Interviewer: What surface does this minibinder cover?

Designer: The target is a SET domain-containing protein-lysine N-methyltransferase from Verrucomicrobiota. The binder's two helices span a proline-bearing strand, a polar loop and a largely hydrophobic helical patch. All structures and binding outcomes here come from computation, not experiment.

Interviewer: The target sequence is: MMLVSVRVAPSRIHGLGLFSTEFVPRGAPIWRFEPGFDQTFSSGQLALLPAGAQAHLRWFGWVDRLTSHWVLSGDHACFMNHDPRPNTGVSSDSLDRTVTIALRDISAGEELTCDYHAFDAEAEAKLGSAAQSYG

The starting binder is: MSSEELLERIEELGEAAMEVRRQIADLLGEIVGRGQMTEEDAERLNSLLREFLELADEAEEAVEEYFSQ

Modelled complex:
Amino acid sequence: MMLVSVRVAPSRIHGLGLFSTEFVPRGAPIWRFEPGFDQTFSSGQLALLPAGAQAHLRWFGWVDRLTSHWVLSGDHACFMNHDPRPNTGVSSDSLDRTVTIALRDISAGEELTCDYHAFDAEAEAKLGSAAQSYG
Amino acid sequence: MSSEELLERIEELGEAAMEVRRQIADLLGEIVGRGQMTEEDAERLNSLLREFLELADEAEEAVEEYFSQ
Repeated sequence: MMLVSVRVAPSRIHGLGLFSTEFVPRGAPIWRFEPGFDQTFSSGQLALLPAGAQAHLRWFGWVDRLTSHWVLSGDHACFMNHDPRPNTGVSSDSLDRTVTIALRDISAGEELTCDYHAFDAEAEAKLGSAAQSYG
Repeated sequence: MSSEELLERIEELGEAAMEVRRQIADLLGEIVGRGQMTEEDAERLNSLLREFLELADEAEEAVEEYFSQ
């Protein structure tokens, strides 16, 4: 669940992007997994779903590197683009990997980005495909 | 269409896609929570997935036009 005010807009990184509508100080929480709002699925649960739903999870969700479960965010978080120098991520000082924070001060109107390699087991596959989607 | 008109359209398409995506997420959670999918579930899910793809395709086209100006 997004914990800051955001809007979807055109991104120079890739397609649609997610932009903060407010100033966010370094260390402030950006996103947290919220049980019952965000969804998780095991491989067995995924197999109950039709191919179109599995494709949607693959493109707009992720496979958590620690649990191997599929995760689908319940809000705008799916529009957050990858950057190798992101402004959001997990703090090196925190043991709570379920919370994403601002890695630096984020201005109103700035695009929010994360490093997909830090949490998504399929990051390399997605970034290869995403690089080809907008020619 | 002007850049400002395209920007407004892109924002509207993004919000509409998010609203459809939220309904997909809620329905998938219900299906998995029950451990089975009814014919009614499958029809609704397919309808939502088609709507999402249409909105995403329209948004992609509008973004391409926006940056071509």

What comes of changing the binder's glutamate 15 to aspartate and arginine 22 to glutamate, both in the first helix?

Designer: That candidate comes out behind in the prediction. The shorter Asp15 loses the hydrogen bond to target His76, while Glu22 gives up arginine's contacts with target Phe37 and the Gly74 backbone. Repulsion from target Asp75 may contribute, but either change could be responsible.

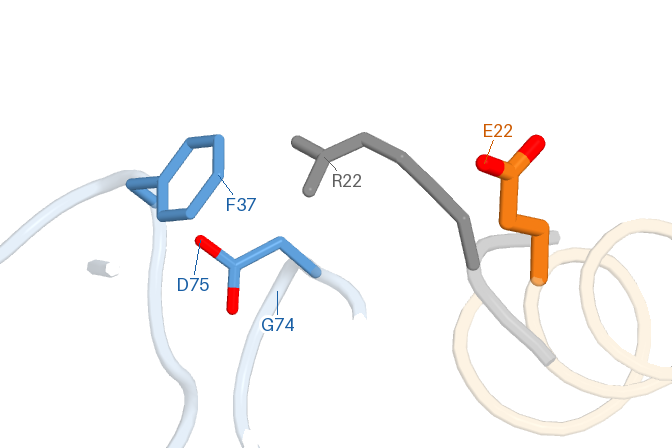
Arginine 22 to glutamate, with the old side chain gray, the new one orange, and target Phe37, Gly74 and Asp75 blue. The close-ups each come from a single predicted structure, whose polar contacts are dashed; a bond that most other predictions lack is treated as absent in the text.

Interviewer: And alanine 17 to threonine with arginine 22 to leucine?

Designer: It is level with the start in silico. Position 17 only grazes target Phe79 either way. Leu22 loses the contact with target Phe37 and the bond to Gly74, which suggests these are dispensable here.

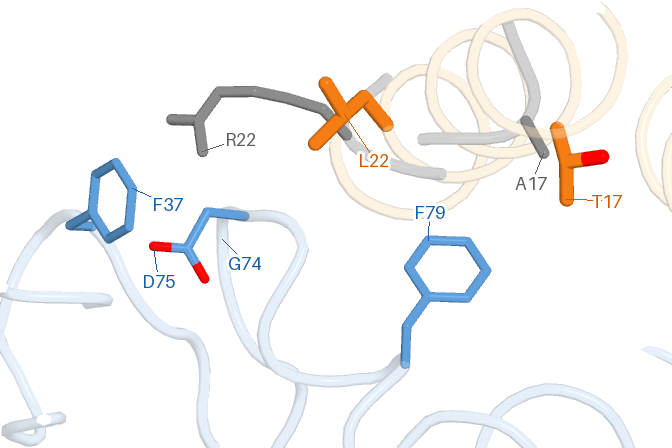
Arginine 22 to leucine and alanine 17 to threonine, with target Phe37, Gly74 and Phe79.

Interviewer: In the second helix, what about tyrosine 66 to phenylalanine?

Designer: The change is computed to be neutral, so the start remains the running best. Either ring rests against target Pro10, and the hydroxyl appears to add little.

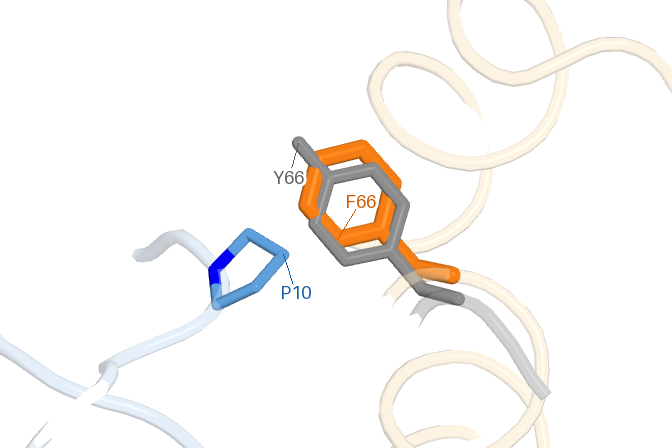
Tyrosine 66 to phenylalanine, with target Pro10.

Interviewer: How about methionine 18 to alanine with arginine 22 to histidine?

Designer: This is a far better predicted binder and becomes the running best. Ala18 still meets target His76, though methionine also reaches Asp75. His22 preserves the contacts with target Phe37 and Gly74, and binder Ile10 gains target Val8 and Ala9. Shorter side chains may let the helix settle closer, but neither change can take sole credit.

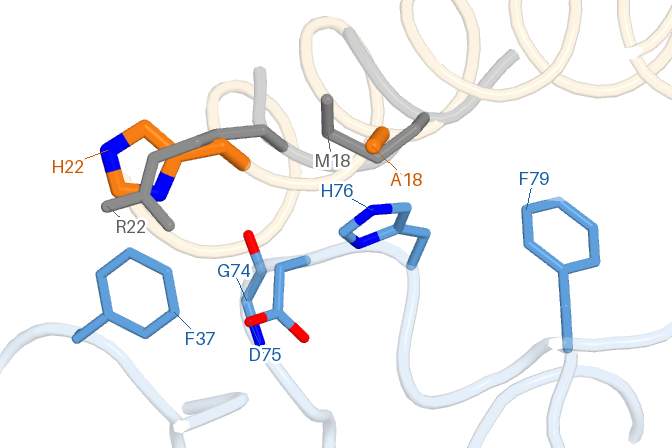
Arginine 22 to histidine and methionine 18 to alanine, with target Phe37, Gly74, Asp75 and His76.

Interviewer: What does glutamate 60 to leucine do in the second helix?

Designer: It outperforms the running best in silico and is carried forward. Leucine keeps target Gly15 and Tyr134 as neighbors but loses glutamate's contact with Leu16, including a backbone hydrogen bond. Binder Asp57 gains a hydrogen bond to target Tyr134. A nonpolar side chain probably costs less to bury here than a charge.

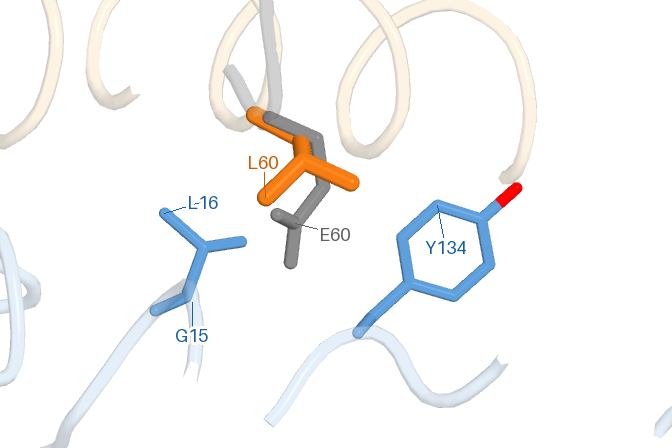
Glutamate 60 to leucine, with target Gly15, Leu16 and Tyr134.

Interviewer: And glutamate 11 to aspartate with arginine 21 to glutamine?

Designer: The pair is computed to be favorable, giving a new running best. Asp11 adds a salt bridge to the existing contact with target Arg7. Gln21 keeps the hydrogen bond to target His56 and lies along Leu72, Gly74 and Asp75, shedding arginine's bonds to Ser73 and the Phe60 backbone. The salt bridge or a more compact fit could explain the gain.

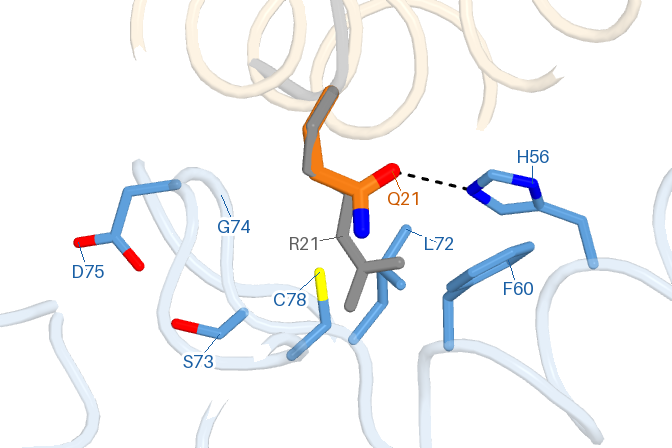
Arginine 21 to glutamine, with target His56, Phe60, Leu72, Ser73 and Asp75.

Interviewer: What about alanine 18 to histidine with valine 63 to tyrosine?

Designer: That candidate comes out far behind in the prediction. His18 touches target Asp75 and His76, as alanine now does. Tyr63 reaches beyond target Pro10 to Gly15 and Leu16, while binder Leu60 and Ala59 lose those respective partners. Crowding at either site is plausible.

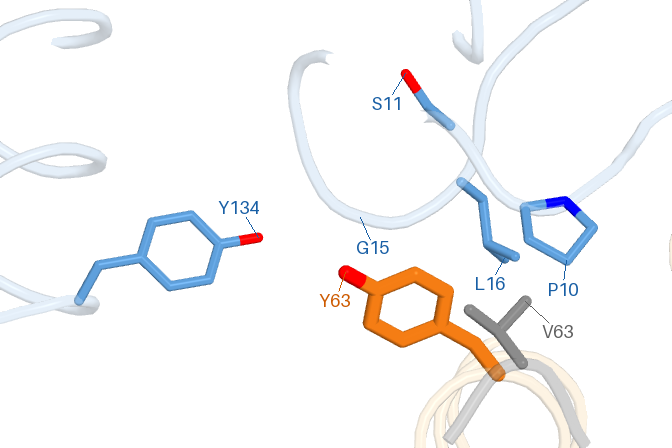
Valine 63 to tyrosine, with target Pro10, Gly15 and Leu16.

Interviewer: How does alanine 56 to aspartate fare?

Designer: It makes no real predicted difference and is not kept. This second-helix position trades target Tyr134 for target Phe60, apparently an even exchange.

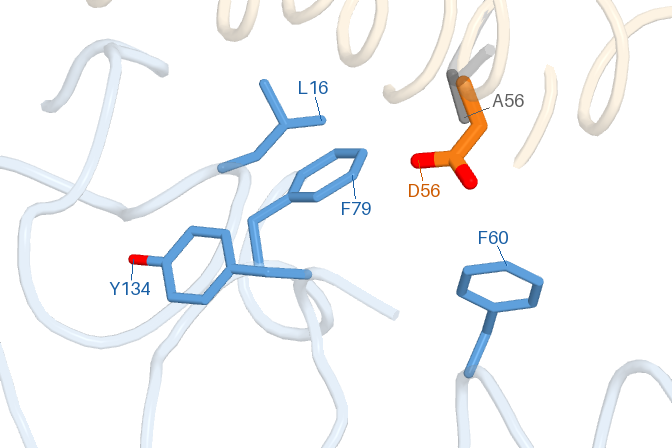
Alanine 56 to aspartate, with target Phe60 and Tyr134.

Interviewer: Near the binder's C-terminus, what about phenylalanine 67 to threonine?

Designer: The prediction is a tie, and the running best stands. The ring lies against target Pro10 and Ser11, whereas threonine finds no lasting partner, so those contacts seem to contribute little.

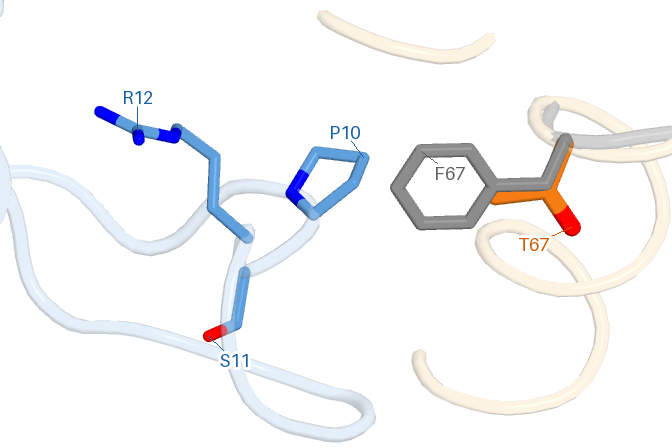
Phenylalanine 67 to threonine, with target Pro10, Ser11 and Arg12.

Interviewer: And alanine 18 to leucine with glutamine 21 to leucine?

Designer: Together they underperform in silico. Leu18 retains target Asp75 and His76, but Leu21 cannot hydrogen-bond to target His56 and shifts toward His76 and Cys78. Binder Glu15 also loses its bond to target His76. The missing polar interactions may be the cost.

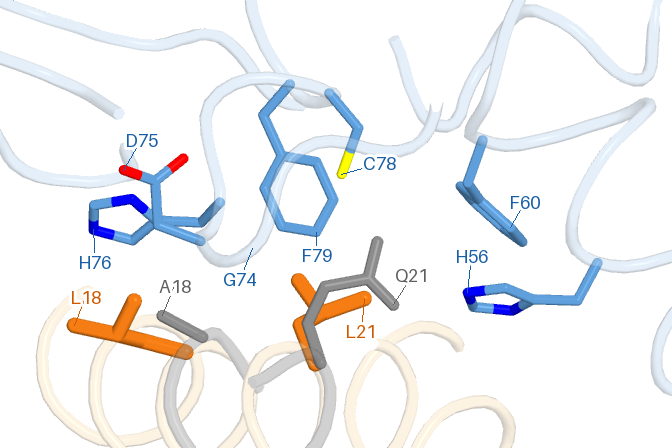
Glutamine 21 to leucine and alanine 18 to leucine, with target His56, Asp75, His76 and Cys78.

Interviewer: What does glutamine 21 to leucine do alone?

Designer: It gives a far poorer predicted binder than the running best. Leucine touches target His56, Leu72 and Cys78, but loses the His56 hydrogen bond and the contacts with Gly74 and Asp75. This site seems to need a polar partner. The previous candidate suffers less, so bulk at binder position 18 is not necessarily harmful.

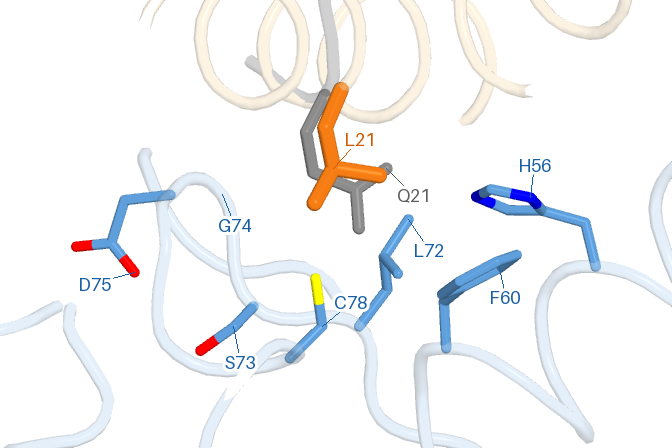
Glutamine 21 to leucine, with target His56, Leu72, Gly74, Asp75 and Cys78.

Interviewer: How about alanine 18 to serine with methionine 37 to asparagine, in the binder's connecting loop?

Designer: The pair is computed to be neutral and is not adopted. Both keep their neighbors and add hydrogen bonds to the target backbone, Ser18 at His76 and Asn37 at Leu48. Those bonds may merely replace ones made with water.

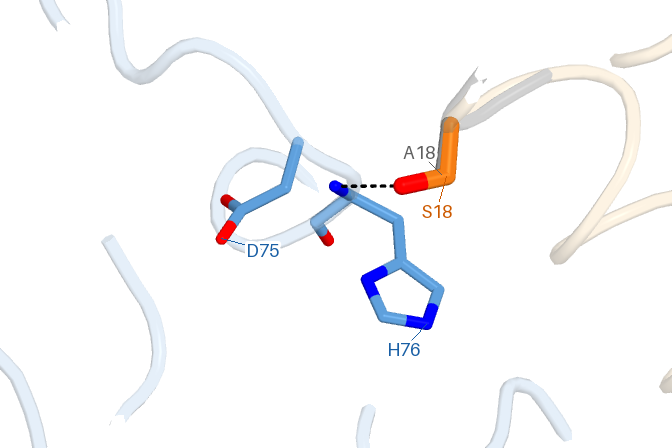
Alanine 18 to serine, with target Asp75 and His76.

Interviewer: And isoleucine 10 to methionine?

Designer: It draws level in silico, so isoleucine stays. Methionine holds target Pro10 but releases Val8 and Ala9. New contacts elsewhere, binder Leu60 with target Ser133 and binder Val63 with target Leu16, may compensate.

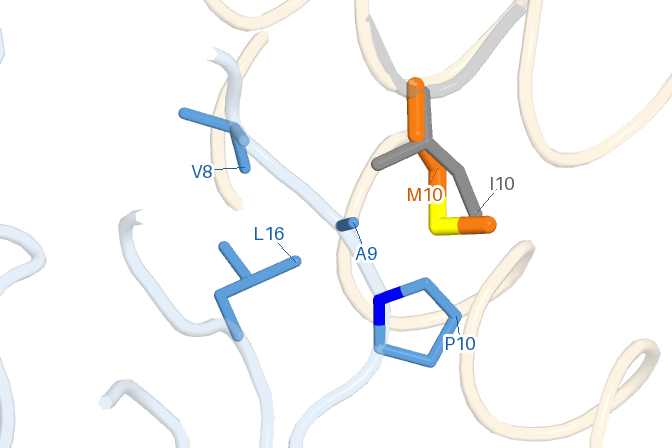
Isoleucine 10 to methionine, with target Val8, Ala9 and Pro10.

Interviewer: What comes of alanine 18 to valine with leucine 60 to glutamate?

Designer: That is computed to be unfavorable. Val18 adds target Phe79 to Asp75 and His76, but Glu60 only brushes target Gly15 and Tyr134, where leucine makes steady contact. This fits the earlier preference for leucine, though valine may share responsibility.

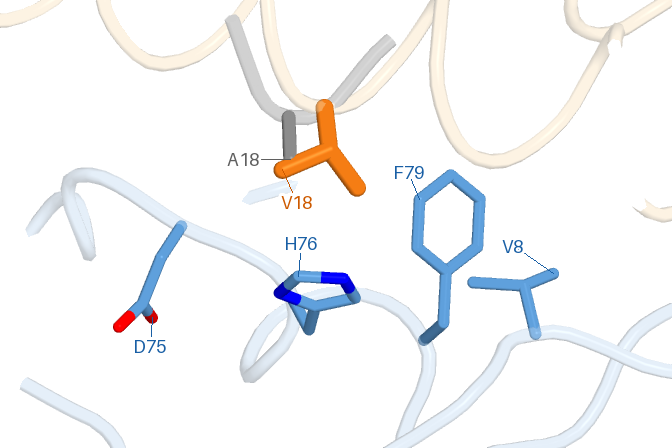
Alanine 18 to valine, with target Asp75, His76 and Phe79.

Interviewer: And aspartate 26 to leucine with alanine 59 to methionine?

Designer: Predicted binding is essentially unchanged, and neither is kept. Position 26 hardly reaches target Gly36 in either form. Met59 extends from target Leu16 to Phe79 as well; the contacts don't explain why that brings no benefit.

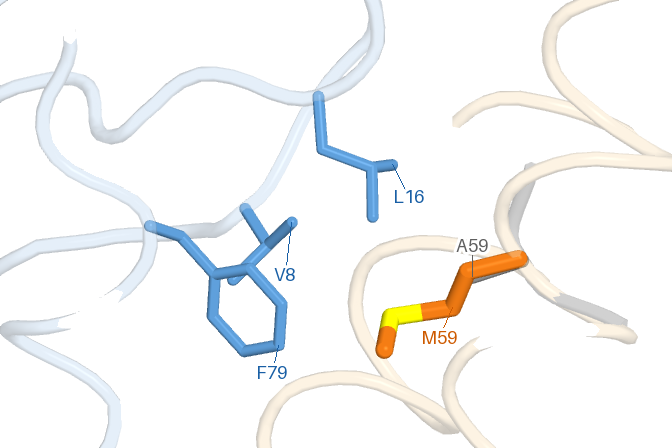
Alanine 59 to methionine, with target Val8, Leu16 and Phe79.

Interviewer: What about leucine 7 to phenylalanine with isoleucine 10 to tyrosine?

Designer: This candidate underperforms by a wide margin in silico. Position 7 moves from target Pro10 to target Arg7, and binder Tyr10 keeps target Pro10 but loses Val8 and Ala9. Methionine loses the same contacts without penalty, so I suspect that one or both rings fit poorly against this strand.

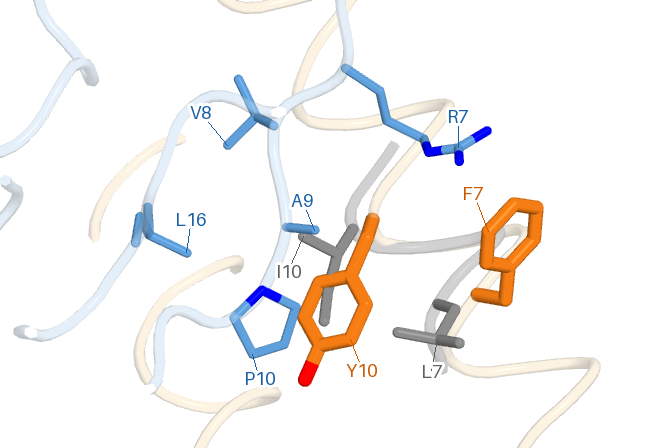
Isoleucine 10 to tyrosine and leucine 7 to phenylalanine, with target Arg7, Val8, Ala9 and Pro10.

Interviewer: Which design is best overall?

Designer: The one combining glutamate 11 to aspartate, methionine 18 to alanine, arginine 21 to glutamine, arginine 22 to histidine and glutamate 60 to leucine. It is a far better predicted binder than the start, with a confidently modelled interface.

Its sequence is: MSSEELLERIDELGEAAAEVQHQIADLLGEIVGRGQMTEEDAERLNSLLREFLELADEALEAVEEYFSQ

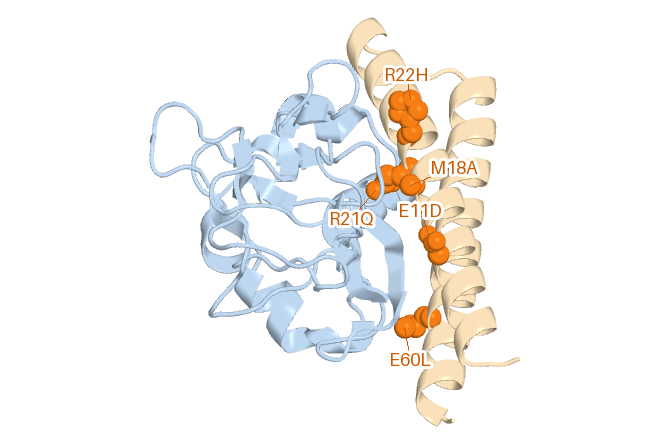
The whole final complex, with the target pale blue, the binder pale orange and side chains that differ from the start as orange spheres.

Interviewer: What does this target want from a binder?

Designer: The predictions favor a polar center between nonpolar flanks. Centrally, binder Gln21 hydrogen-bonds to target His56, and binder Glu15 to target His76. Ala18 with His22 suits the target's polar loop, although position 18 never changes alone and serine also appears tolerated.

On one flank, the predictions favor aliphatic side chains at binder positions 7, 10 and 63 around target Pro10, and leucine at 60 against target Gly15 and Tyr134. Binder Asp11, favored together with Gln21, pairs with target Arg7. On the other flank, binder Leu28, Val32, Leu49 and Phe52 cover the patch around target Phe41, Leu49, Ala53 and Phe60, though no candidate tests them.

The predictions argue against leucine at binder position 21, glutamate at 60, and three pairings: Asp15 with Glu22, His18 with Tyr63, and Phe7 with Tyr10. Extra contacts alone do not reliably improve predicted binding.